Mutational analysis of a minibinder against a peptidase M15B domain

The target was a peptidase M15B domain-containing protein from Clostridiaceae.

Target sequence: MLNEKTREAAVLFLRIAEDQGLEVMITETYRTQERQDYLYEQGRTRPGQVVTWTRNSQHTKRNAFDIAKNVRGEEYSDKEFFRKAAEIGEMIGLEAGYFWGDGKQDMPHFQMNRFGRIYYPEGYE

Starting binder sequence: DFIEEIRKKIREILAKAKSKEDLIIKILELMDEYKEEDPDAGFYIWRYVLIETNKRYAIRLIR

Structure prediction before any mutation:
């Protein structure tokens, strides 16, 4: 379960995204520290592509969620969908991994800001 | 068959949800209920919500 503030942000995010015609599904919320450590070792001590930059994921703190496009066969291929979603998230106080630079882009990822502040656009309160 | 169990719960959620916000919260709670059994439960749940609502209009109809 997402923590209370991050769940509130996710609900607001999904409401706005739907109103803008984005078909969003949330694919992941909480991740165990054991799972995070396992993912971190891929491409380092285990073979495979590097898939995470940290052992200290906000998913283990119930403070992050991942999305996909809810269209079969196009879940991750529509980069404009993810850009629009990222803009919505940033507007309401989420930090979007889509905008992470230096080759660290994590297009599906969103996390609550460290202060837990949510900005409601007019008409969404 | 826990897939069919999930489907029945989704139908109940859709029948009882009082608002878009209520629907979203119930979907998130259902994902958590089944994530230990199947880490891909979220994909099944969101897809089946779409199927049961007969297209993309279901969340819009709850307004």

Every structure and binding outcome reported here was computed rather than measured.

(1) The first design introduced E21K and K35Q into the binder's second helix, where the old residues had no assignable contacts because the starting pose was uncertain. I would call the pair a winner for predicted binding, and it became the incumbent. K21 lay against target R15, while Q35 hydrogen-bonded to target T29, including its backbone. Q35's amide may have helped fix the pose, though neither mutation was tested alone.

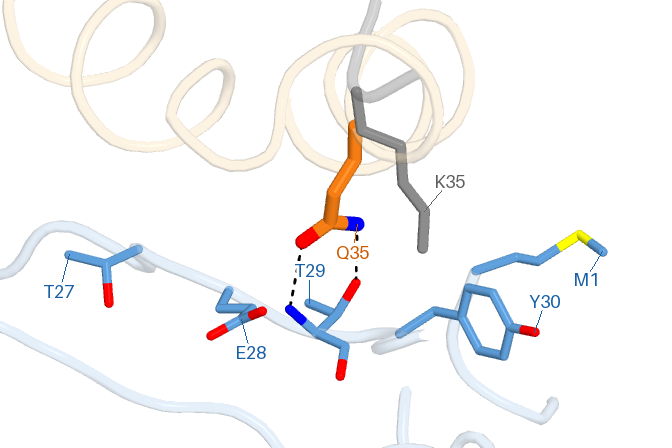
K35Q near target T29 and Y30, with the old side chain gray, the new one orange and target residues blue. Dashes in these pictures mark polar contacts in a single prediction; some don't hold up in repeat predictions, and the text doesn't count them.

(2) L28E replaced a leucine that grazed target V11 and I26, and R47Y, in the third helix, an arginine that engaged target N70, R72 and E75. Introducing them gave far looser predicted binding. No reliable pose remained, perhaps because a charge now faced nonpolar residues and the salt bridge to E75 was gone.

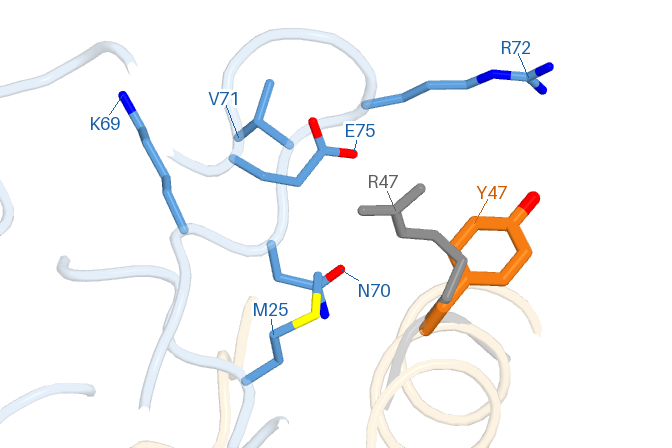
R47Y overlaid on the incumbent's pose, near target N70, R72 and E75.

(3) I24F altered a residue resting on target V11, L14 and R15, and R63N a terminal residue with no stable partner. The verdict was improved predicted binding, and both were carried forward. F24 covered target L14, R15 and E18, while N63 remained unengaged. The ring's broader surface was the likelier cause, although binder Q35 lost its packing against T29.

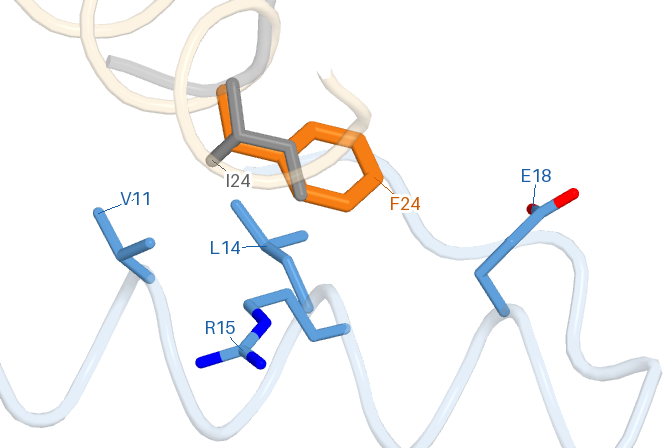
I24F among target V11, L14, R15 and E18.

(4) D32Y and W46L came next. Binder D32 had contacted target M1 and paired with R7; binder W46 had lain on target L14, M25 and I26, hydrogen-bonding to I26's backbone. I would call this design a heavy loser for predicted binding. Its pose was unresolved, plausibly because leucine could neither fill the indole's space nor donate its hydrogen bond.

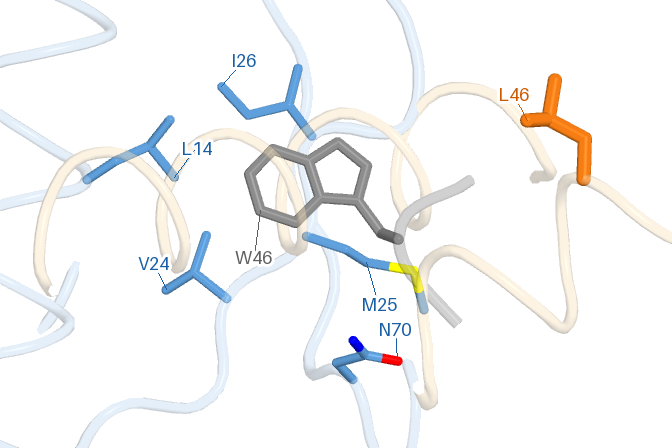
W46L overlaid on the incumbent's pose, near target L14, M25 and I26.

(5) K20E reversed a charge that sat against target E18 and paired with D19, while Q35I replaced the amide bonded to target T29. With these introduced, modelled binding was far looser. E20 faced acidic E18 and D19, and I35 only brushed target T27 to T29. Repulsion and lost hydrogen bonding probably both contributed.

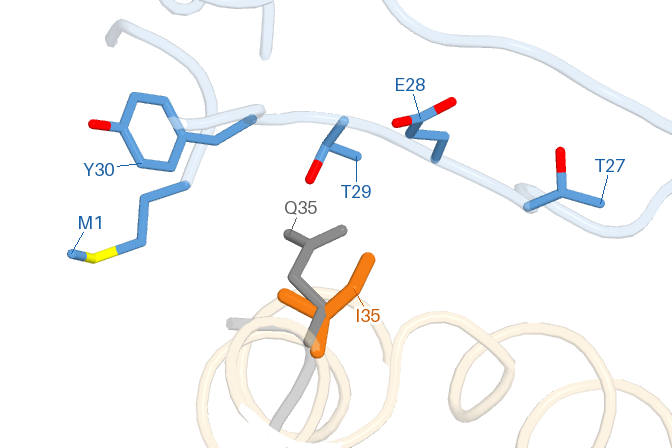
Q35I beside target T27, E28 and T29.

(6) M31I and E36D changed second-helix residues that rested on target I26 and Y30, respectively. The verdict was greatly reduced predicted binding. The binder had no dependable placement; both side chains were shorter and may have failed to reach their partners.

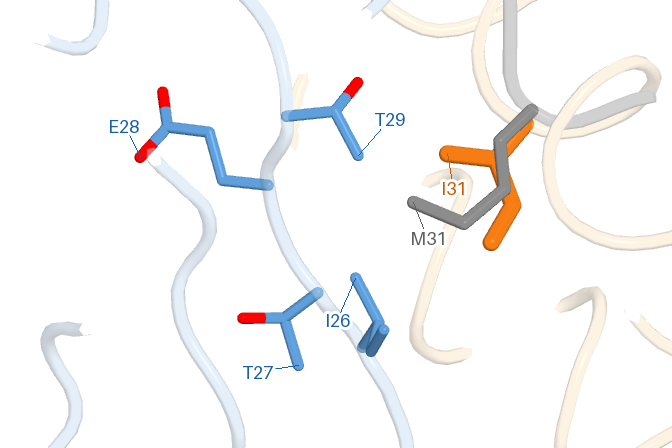
M31I near target I26, T27 and T29.

(7) I25L altered a contact with target V11, and F43T removed a third-helix ring lying on target M25, T27 and Y76. I would call the pair neutral for predicted binding, so the incumbent stood. L25 touched target R7 and V11, T43 kept only M25, and binder R47 also settled against M25. The ring was apparently dispensable, or the new contacts offset its loss.

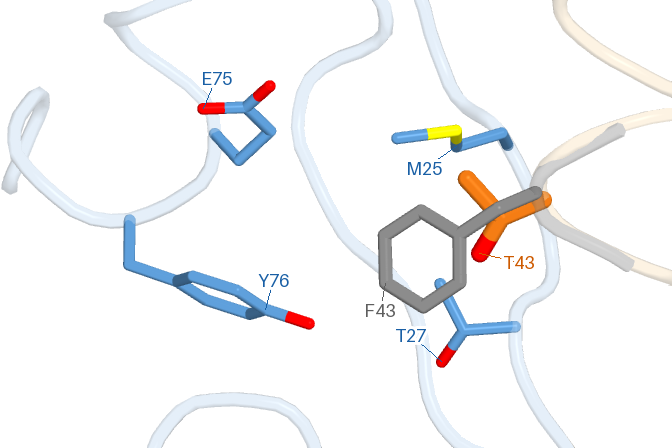
F43T near target M25, T27 and Y76.

(8) K21E restored the original glutamate beside target R15, and Q35N shortened the side chain bonded to target T29. Introducing both loosened predicted binding. E21 still lay against R15, but N35 bonded to the backbone of target Y30 instead. This suggested that glutamine's length mattered, although the charge reversal could also have contributed.

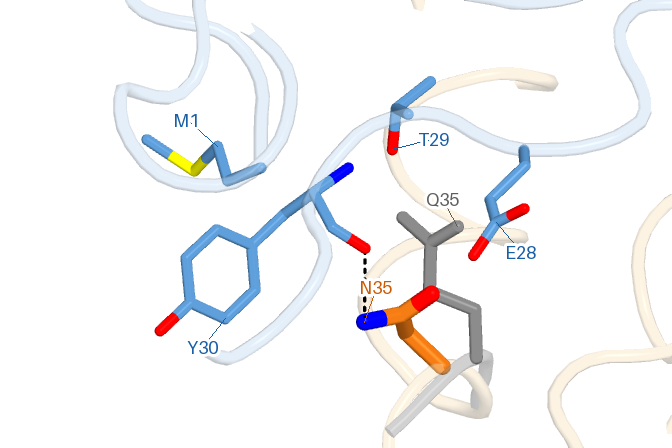
Q35N beside target T29 and Y30.

(9) M31P and E36M revisited the residues that contacted target I26 and Y30. The verdict was sharply reduced predicted binding. No credible pose emerged, and proline, lacking a backbone NH, may have distorted the second helix.

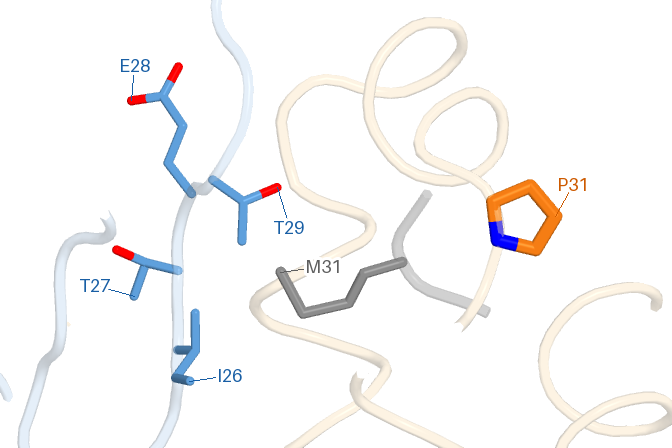
M31P overlaid on the incumbent's pose, near target I26 and T29.

(10) F43W enlarged the ring on target M25, T27 and Y76, while R47F replaced the arginine that engaged target N70, R72 and E75. I would call these neutral for modelled binding, and neither was kept. W43 additionally reached target A68 and E75, whereas F47 only skimmed N70, and binder D32 lost its hydrogen bond to target M1. Gains and losses may have cancelled. That an aromatic was tolerated at 47 also cast suspicion on L28E in design 2.

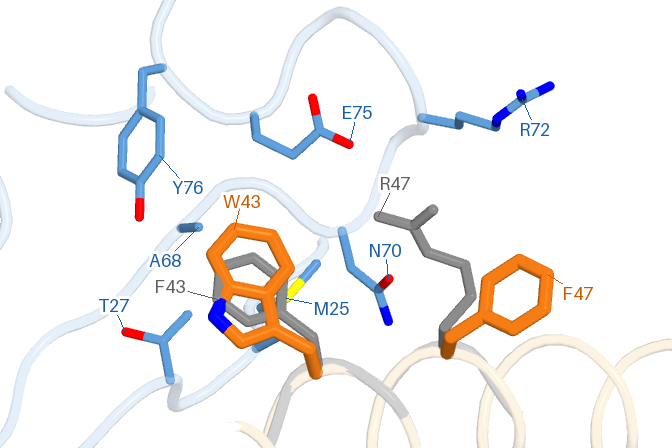
F43W and R47F among target M25, A68, N70, E75 and Y76.

(11) F24V shrank the residue covering target L14, R15 and E18, and M31K placed a charge at the contact with target I26. With both introduced, predicted binding was much looser. The pose became indeterminate, probably because hydrophobic contact was weakened at either or both sites.

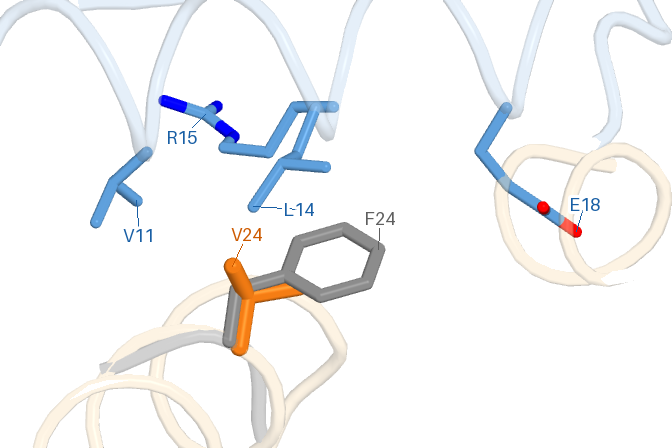
F24V overlaid on the incumbent's pose, near target L14, R15 and E18.

(12) M31W put a large ring at the contact with target I26, and P39D replaced a loop proline resting on target R35. The verdict was greatly reduced predicted binding. The binder found no settled position; tryptophan may have been too bulky, or the loop may have needed proline's rigidity.

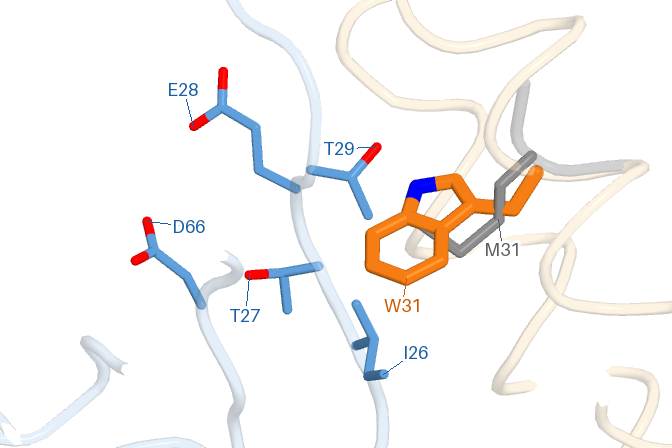
M31W overlaid on the incumbent's pose, near target I26, T29 and D66.

(13) M31I was paired with Q35G, altering the contacts with target I26 and T29. I would call this a heavy loser for predicted binding. No trustworthy pose was obtained, and glycine would have both removed the amide and destabilised the helix. Isoleucine, proline, lysine and tryptophan had all fared badly at 31, suggesting a preference for a flexible, unbranched hydrophobe, although each had come with another mutation.

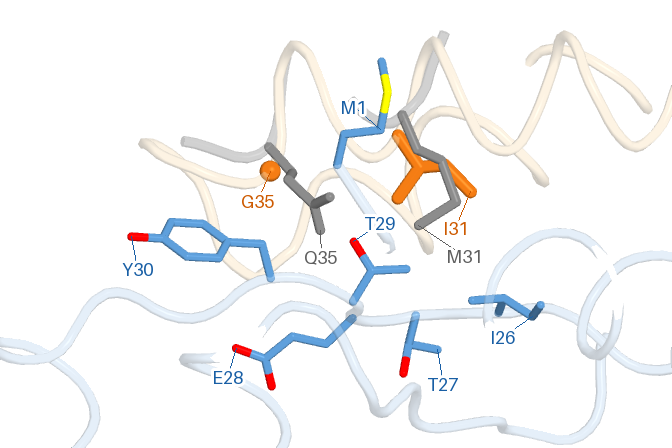
Q35G and M31I near target I26, T29 and Y30.

(14) I25A trimmed a residue lying on target V11, and L50K replaced a third-helix leucine lying on target N70. Introducing them gave far tighter predicted binding, and this design became the incumbent. A25 scarcely reached V11, while K50 formed a salt bridge with target E23 and a hydrogen bond to N70's backbone. These polar contacts were the likelier explanation, though the smaller alanine may also have eased the fit.

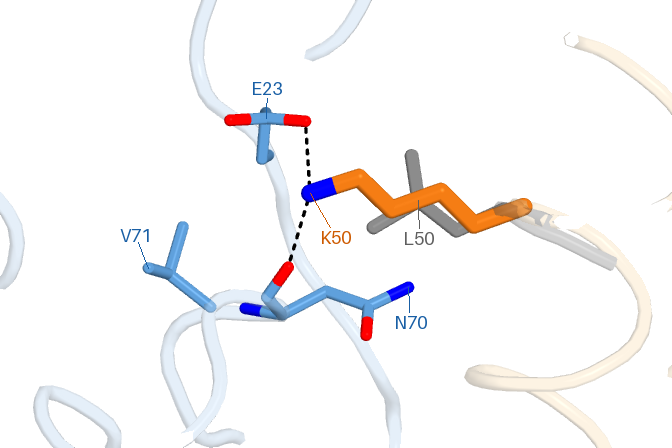
L50K with target E23, N70 and V71.

(15) D32N and E36V removed negative charges from residues touching target M1 and Y30, respectively. The verdict was essentially unchanged predicted binding, and the incumbent was retained. N32 kept the packing and backbone hydrogen bond with M1, and V36 still met Y30, so neither contact seemed to need a charge. Valine's success in reaching Y30 also argued against shortness alone explaining E36D in design 6.

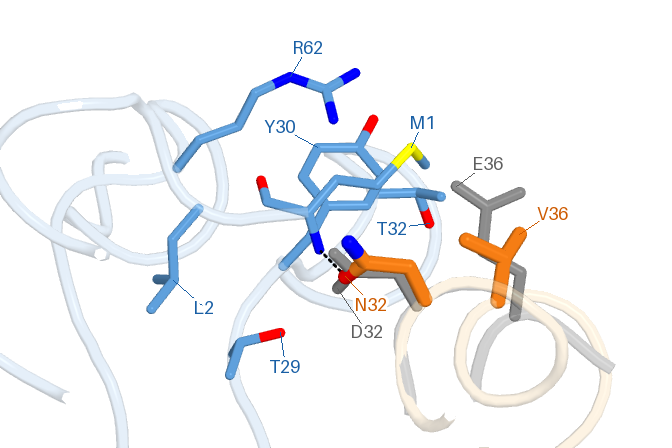
D32N and E36V near target M1, L2 and Y30.

(16) D32E lengthened the residue bonded to target M1, and W46S removed the indole from target L14, M25 and I26. I would call the pair a severe loser for predicted binding. E32 gained hydrogen bonds to target L2 and T29, but S46 retained only contact with M25 and the main-chain bond to target N70. As in design 4, losing tryptophan was the probable cause, although position 32 changed on both occasions.

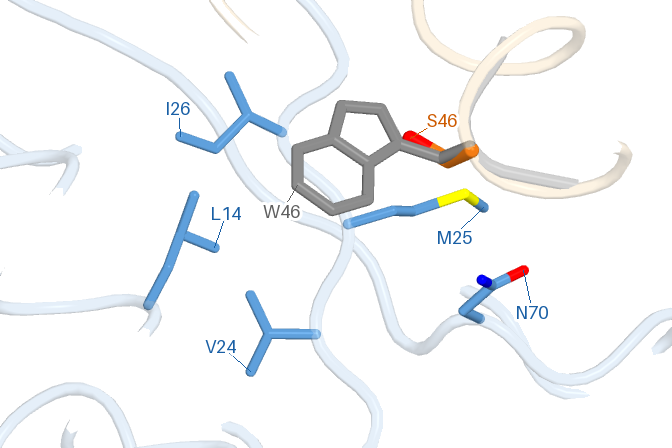
W46S near target L14, M25, I26 and N70.

(17) F43V altered the residue on target M25 and T27, and K50N replaced the lysine paired with target E23. With these introduced, predicted binding was looser. V43 kept its partners and N50 still bonded to target N70, but the salt bridge disappeared, as did binder L28's packing on target I26. Since threonine had been tolerated at 43, the missing charge seemed the better explanation.

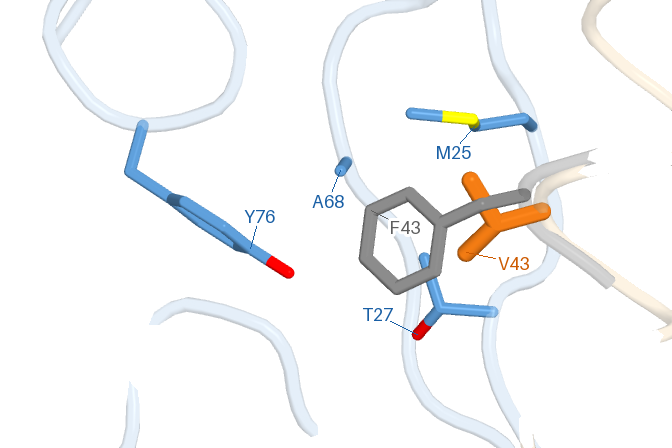
F43V beside target M25, T27 and Y76.

The best design overall was design 14, carrying E21K, I24F, I25A, K35Q, L50K and R63N. It had a confidently modelled interface and far better predicted binding than the start.

Final binder sequence: DFIEEIRKKIREILAKAKSKKDLFAKILELMDEYQEEDPDAGFYIWRYVKIETNKRYAIRLIN

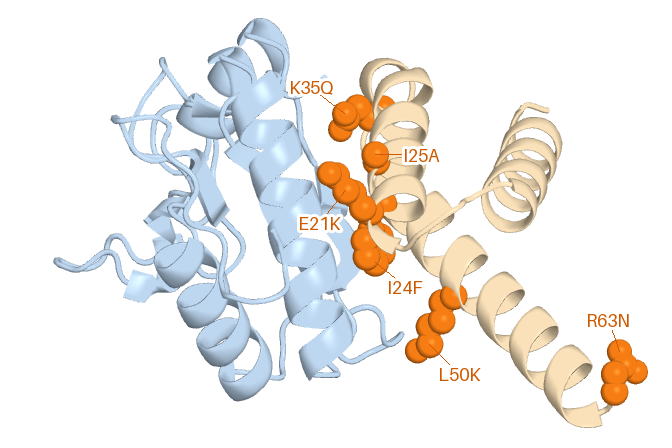
The final complex, with the target pale blue, the binder pale orange and side chains that differ from the start as orange spheres.

Because mutations came in pairs, preferences at single positions remained inferences. The predictions favored a hydrophobic centre on target L14, M25 and I26, supplied by binder W46, M31 and L28, with an aromatic at 24 extending over target R15 and E18. Around it they favored lysine at 20 for target E18 and D19, lysine at 50 for target E23, and glutamine at 35 to hydrogen-bond with target T29. Binder positions 25, 43 and 47 were more accommodating, and 32 and 36 accepted the neutral residues asparagine and valine. The predictions argued against shrinking W46 or F24, replacing M31, placing an acid at 20 or 28, giving up K50's charge, and putting proline or glycine within the second helix.